Designing a minibinder against a hemerythrin domain-containing protein

The target is a hemerythrin domain-containing protein from a candidate division NC10 bacterium.

Target sequence: MKATDIIITDHNIIRKALLSLDRALLMRPPHWTVVARNVANYLDVELREYLNSEEVWLFQPLAKTGADAAGVVAELEREHRDLEARLAEFKALTRQPIGDATAELVRQRGLALVKEFLHHMFLEEELGFTLAEQRLGSAHLERVAEHILLLREAEKGLEEPAAID

Starting binder: SERAEAKRELRRLRDEAYALYVRIERNDTDELYDAFMDVLAKAFDIIQRVMSSPRDVRLSYELAIAVQFGQAGEAMAIFRELIRRLD

The two are predicted to dock like this:
Amino acid sequence: MKATDIIITDHNIIRKALLSLDRALLMRPPHWTVVARNVANYLDVELREYLNSEEVWLFQPLAKTGADAAGVVAELEREHRDLEARLAEFKALTRQPIGDATAELVRQRGLALVKEFLHHMFLEEELGFTLAEQRLGSAHLERVAEHILLLREAEKGLEEPAAID
Amino acid sequence: SERAEAKRELRRLRDEAYALYVRIERNDTDELYDAFMDVLAKAFDIIQRVMSSPRDVRLSYELAIAVQFGQAGEAMAIFRELIRRLD
Repeated sequence: MKATDIIITDHNIIRKALLSLDRALLMRPPHWTVVARNVANYLDVELREYLNSEEVWLFQPLAKTGADAAGVVAELEREHRDLEARLAEFKALTRQPIGDATAELVRQRGLALVKEFLHHMFLEEELGFTLAEQRLGSAHLERVAEHILLLREAEKGLEEPAAID
Repeated sequence: SERAEAKRELRRLRDEAYALYVRIERNDTDELYDAFMDVLAKAFDIIQRVMSSPRDVRLSYELAIAVQFGQAGEAMAIFRELIRRLD
């Protein structure tokens, strides 16, 4: 198992969430706003760890392999910042009371977010991951995968419900 | 406390949702499912105030998806799990 295989699995999880958001806009209010709000919360929590894993474990080593690879990484990381900003804006919109005018804005921003994310992941898989496999090689990517899986298992062992009282 | 009050209200909503789920299992109608979704919408508002761990956010998302796709049994199972995690 290579690190690129793990990240593709992460992308498929994110795709399912994005497609659920896209489909929720066909439901009637107030039910689609509940789905949209929960998808936004989920993405806000989960996506930062997935993007950080890509940047730390894949992009940083890739950028060191040459100026061309550094250029590809810089563009993909810029897209990560743009997506994080758009997700934060969308999440804020879903937490406001949603009337008729707000509902249309949430719908339009949600659809745009879905399109941008899907396009970004396509570019990563077609360009970034292909280049990473060529430049870093299977043995490196397998060692990175082992580290990612160990860290994720350790984090699961430390997770606890938040204490509010 | 606010957390204790939230738990009591979530348990009340769980019981209400379960009564609707039992009726849905006997005769699944749009009206019954809409009522079920309305109860869960109220529960989501409370959940968002009192649950913040990554696992709780994931479970709340899975509950919303189960509701979106008409999976009342799965929704009830996840809702029960969320409430149990508050204990």

All structures here come from models, and every effect on binding is predicted from them rather than measured.

Scoring the first candidate, Y61→F in the binder's third helix, suggests poorer binding than the starting design. Y61 rests against the target's A17, V39 and Y42. Phenylalanine lacks only the hydroxyl, yet the variant cannot be placed reliably on the target, hinting that this small group matters. The starting design remains the reference, meaning the best design so far, on which each candidate is built.

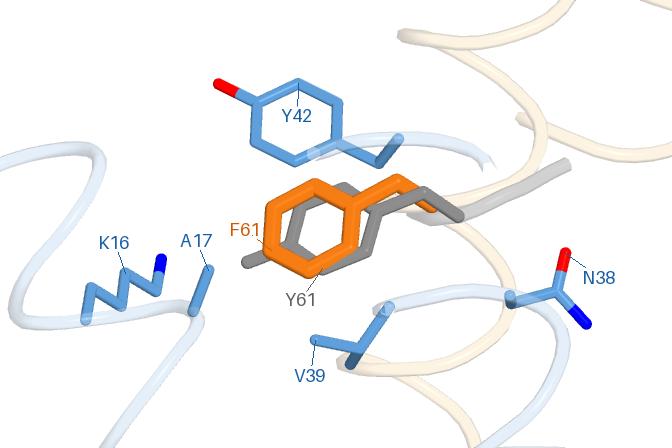
Y61→F, with the old side chain in gray, the new one in orange, and target residues K16, A17, N38, V39 and Y42 in blue. In every panel, a dashed line is a polar contact in that particular model; the discussion ignores those that don't recur across predictions.

R58→L is predicted to weaken binding sharply. Also on the third helix, R58 lies against the target's Y42 and forms a salt bridge with its E46. Leucine is shorter and uncharged, so it cannot keep that bridge, which may be why no convincing complex emerges.

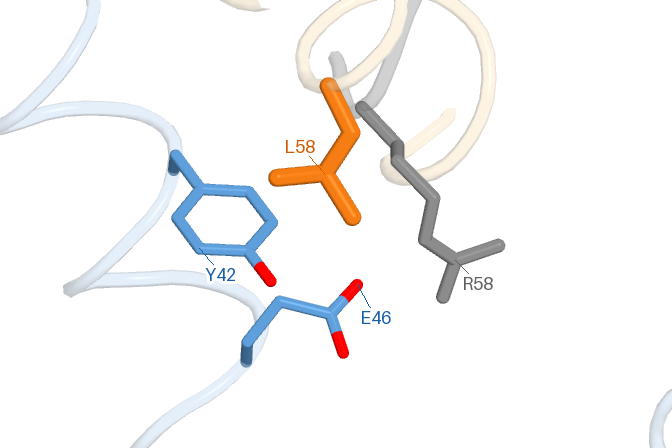
R58→L laid onto the reference pose, beside target Y42 and E46.

The Q48→H + F69→Y variant is expected to bind more tightly, and it becomes the reference. On the second helix, Q48 only grazes the target's R37, N38 and N41, whereas histidine rests on R37 and hydrogen-bonds to N38. Binder position 69 leans on target R23 with either ring. The new hydrogen bond is a plausible contributor, but the two replacements cannot be judged separately.

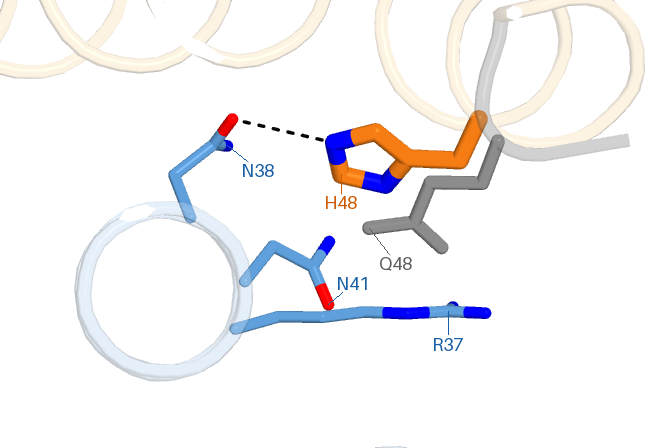
Q48→H with target R37, N38 and N41.

Scoring Y33→W suggests much poorer predicted binding. Y33, on the second helix, has no lasting contact with the target, while tryptophan reaches its H31. Nearby, binder D30 gains a salt bridge to target R28, and binder D34 meets target P30. However, the binder's H48, P54 and V57 lose their packing against the target's R37, V45 and N41, respectively. The bulky ring may tip the binder toward one end of the site at the other's expense.

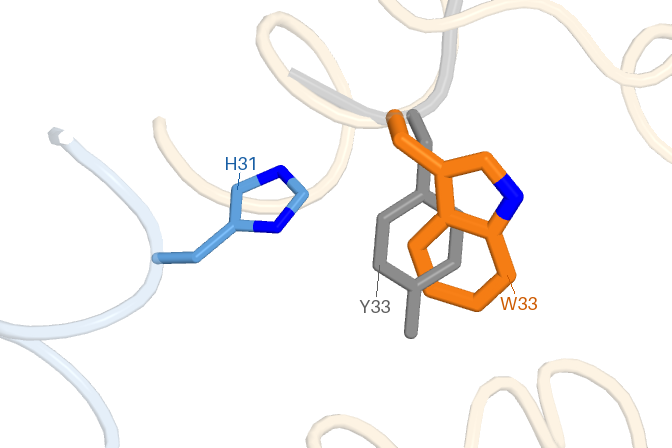
Y33→W beside target H31, with the old binder laid onto the new pose.

M37→F improves computed binding and is carried forward. Methionine at this second-helix position touches only the target's H31, while phenylalanine spans its M27, H31 and V34. A broad, rigid ring probably covers this largely nonpolar patch better than a thin, flexible chain.

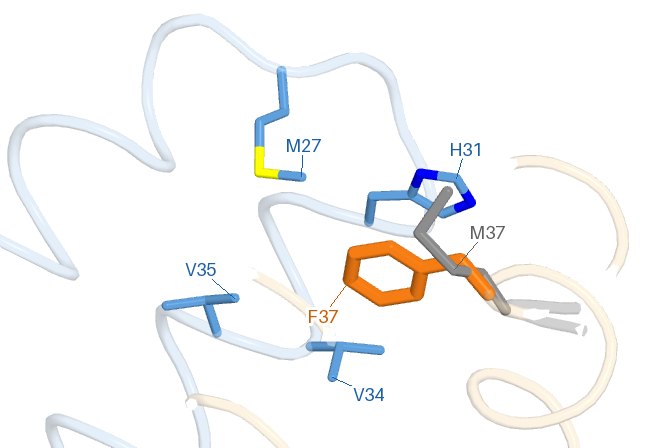
M37→F among target M27, H31, V34 and V35.

The D34→Y + F37→H + S60→T + Y61→D variant is expected to bind far less tightly than the reference. It gives up the charge behind D34's salt bridge to target R28, makes the ring at 37 more polar, alters the serine that hydrogen-bonds to target N38, and puts an acid where Y61 covers target A17, V39 and Y42. Burying a charge is usually costly, but with no dependable model of the complex, the blame cannot be assigned.

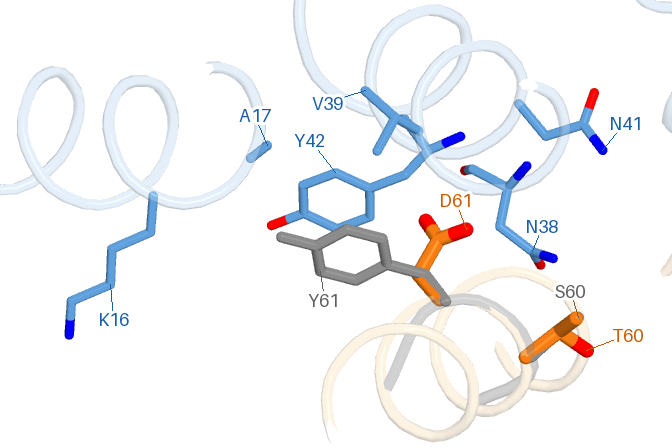
Y61→D and S60→T laid onto the reference pose, near target A17, N38, V39, N41 and Y42.

Scoring D34→F + F37→L + F44→M + Q68→R predicts much poorer binding. The acid that pairs with target R28 goes again, along with two rings: F37 on the target's M27, H31 and V34, and F44 on its V34 and N38. A longer, charged arginine replaces Q68, which hydrogen-bonds to the backbone of target S20. The variant finds no clear placement, perhaps because so many contacts are disturbed together.

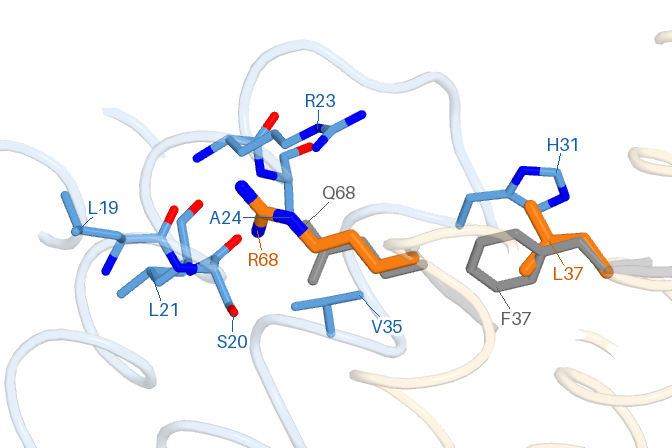
Q68→R and F37→L laid onto the reference pose, near target S20, R23, A24, H31 and V35.

F37→S + R58→Y + Y61→F + A64→L greatly weakens modelled binding. Serine is too small to cover F37's patch, tyrosine cannot make R58's salt bridge, and position 61 loses its hydroxyl. Leucine may also crowd target N38, against which the small A64 sits. Any of these could explain why the binding geometry becomes uncertain.

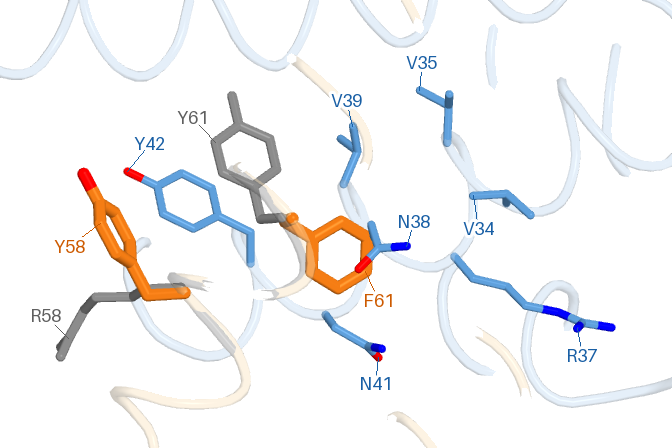
Y61→F and R58→Y laid onto the reference pose, near target N38, V39, N41 and Y42.

The A43→I variant is expected to bind less tightly than the reference. Neither residue at this second-helix position steadily touches the target, yet the interface shifts. Binder D30 gains a salt bridge to target R28 and binder Y33 meets target H31, while F37 loses target M27 and D38 loses its hydrogen bond to target H31. The larger side chain may act indirectly, by changing how the binder's helices fit together.

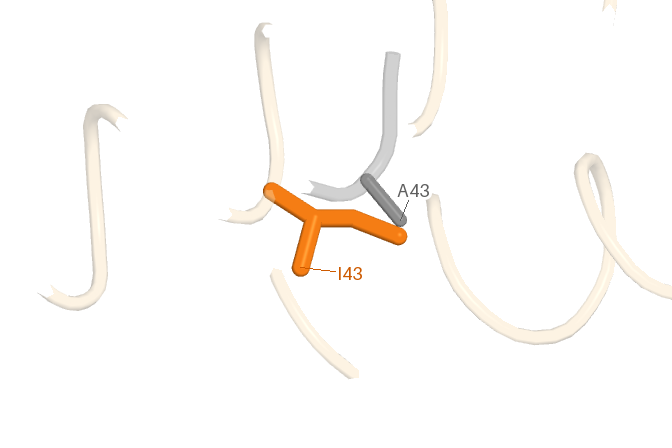
A43→I, with no target residue close enough to be drawn.

Scoring D45→N + H48→Y + S60→A + I65→V predicts better binding, and all four replacements enter the reference. Y48 keeps the hydrogen bond to target N38 and also lays its ring against the target's R37 and N38. Meanwhile, position 45 loses its salt bridge to target R37, position 60 loses its hydrogen bond to target N38, and position 65 still only brushes target S20. The tyrosine's packing may outweigh those losses, though no candidate isolates it.

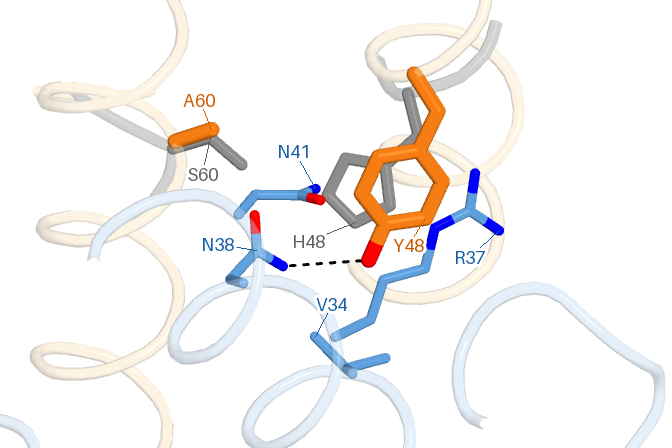
H48→Y and S60→A with target V34, R37, N38 and N41.

D38→K + Y48→H + R55→E + Y61→V is predicted to weaken binding severely. Two charges are reversed: D38 hydrogen-bonds to target H31, and R55 pairs with target E160, which a glutamate would likely repel. Both tyrosines also give way to smaller residues with less surface to offer. No trustworthy complex results, and the four effects cannot be separated.

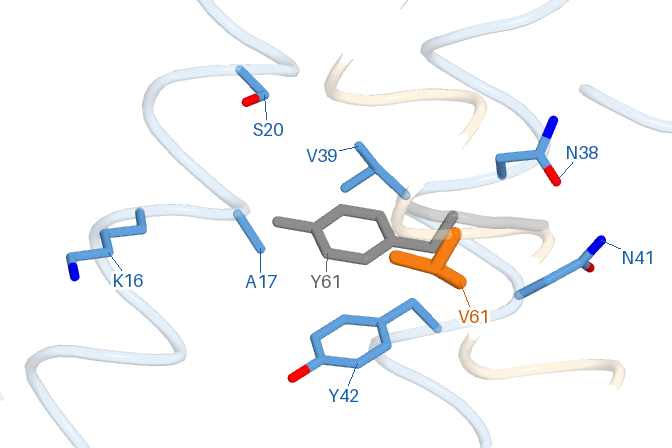
Y61→V laid onto the reference pose, near target A17, S20, N38, V39, N41 and Y42.

The Y61→F variant, now made from the current reference, is expected to bind far less tightly. This time the phenylalanine settles against the same target residues as tyrosine: A17, V39 and Y42. The contacts therefore do not explain the loss, although the result again points to a role for the hydroxyl.

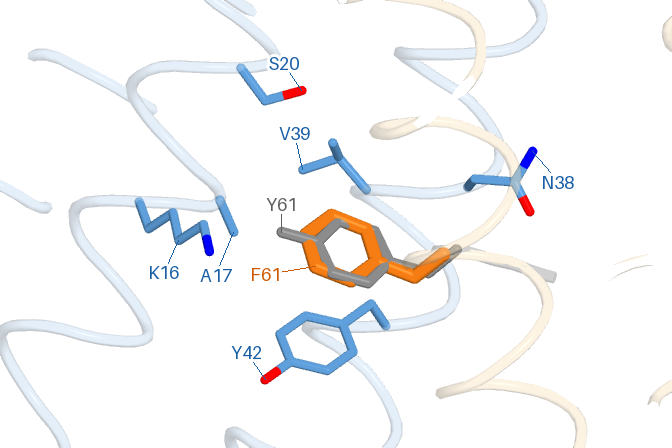
Y61→F with target K16, A17, S20, N38, V39 and Y42.

Scoring D38→Q + R55→H + Y61→I + Q68→M suggests a large drop in predicted binding. The binder loses the charge beside target H31, the arginine that pairs with target E160, and the ring at 61. Methionine also cannot reproduce Q68's hydrogen bond to the backbone of target S20. The modelled placement is unreliable, and each loss may contribute.

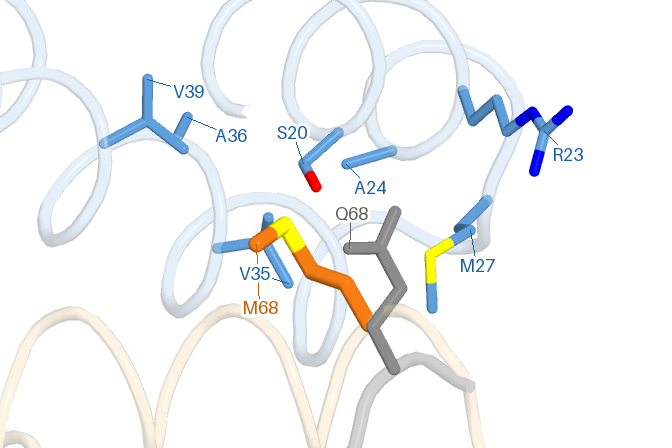
Q68→M laid onto the reference pose, near target S20, R23, A24, M27 and V35.

Y61→V alone greatly weakens computed binding. Valine is nonpolar but short, and probably cannot span the target's A17, V39 and Y42 as tyrosine does. The variant has no well-defined position on the target. Since phenylalanine also falls short, this site seems to need both the ring and its hydroxyl.

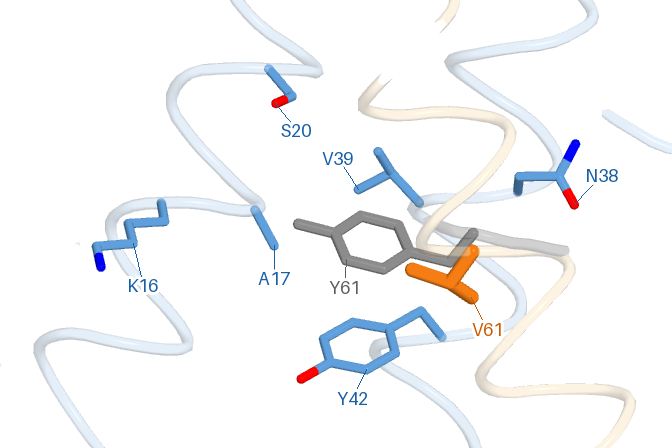
Y61→V laid onto the reference pose, near target K16, A17, S20, N38, V39 and Y42.

The R58→Y variant is expected to bind much less tightly than the reference. R58 now lies along the target's Y42 and E46 and forms salt bridges with both its E46 and E159. Tyrosine offers bulk without charge, and it yields no credible complex. Together with the leucine result, this suggests that the acidic patch calls for a long, positive side chain.

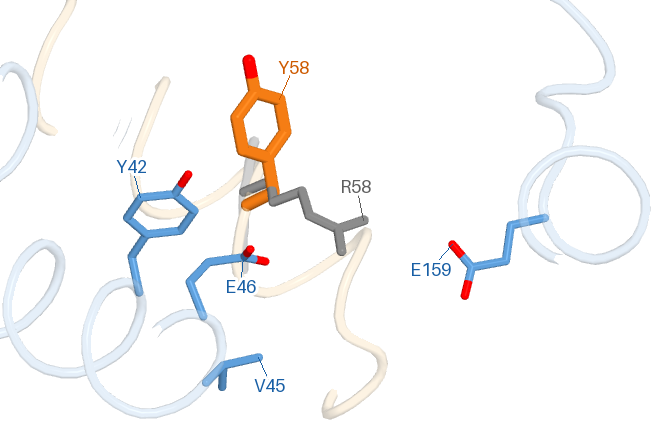
R58→Y with target Y42, V45, E46 and E159.

Scoring F37→Y + P54→E + R58→Q + A60→L predicts much poorer binding. Position 37 brings a hydroxyl to a largely nonpolar patch, an acid replaces the proline resting on target V45, and glutamine cannot keep R58's salt bridges. Leucine adds bulk where A60 just skims target N38. With no reliable structure, their individual effects remain unknown.

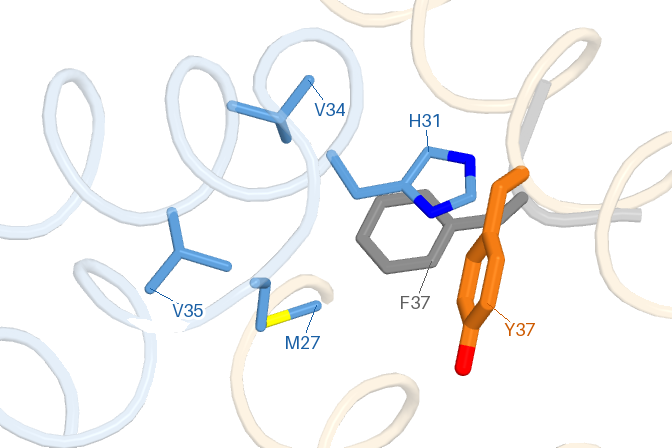
F37→Y laid onto the reference pose, near target M27, H31, V34 and V35.

The best design overall differs from the start by M37→F + D45→N + Q48→Y + S60→A + I65→V + F69→Y. It is predicted to bind far better than the starting binder, and its interface is modelled with confidence.

Final binder: SERAEAKRELRRLRDEAYALYVRIERNDTDELYDAFFDVLAKAFNIIYRVMSSPRDVRLAYELAVAVQYGQAGEAMAIFRELIRRLD

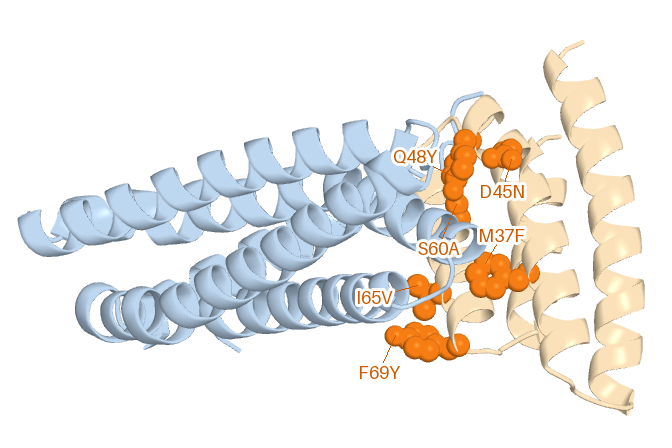
The final complex, with the target in pale blue, the binder in pale orange, and side chains that differ from the start as orange spheres.

The predictions favor a binder that meets this target with aromatic rings on two helices, flanked by complementary charges. The clearest evidence comes from single replacements: tyrosine at 61 against the target's A17, V39 and Y42, arginine at 58 for its E46 and E159, and phenylalanine at 37 over its M27, H31 and V34.

Other preferences rest on the final model and on grouped replacements. Binder F44 and Y48 cover the target's V34, R37 and N38, with the small A64 also against N38, while P54 and V57 rest on target V45. Binder Q68 and Y69 hydrogen-bond to target S20, and D38 to target H31. At the edges, binder D34 pairs with target R28, and R55 with target E160.

The predictions argue against removing the charge at 58, giving up even the hydroxyl at 61, or adding bulk with tryptophan at 33 or isoleucine at 43, where new contacts come at the cost of existing ones.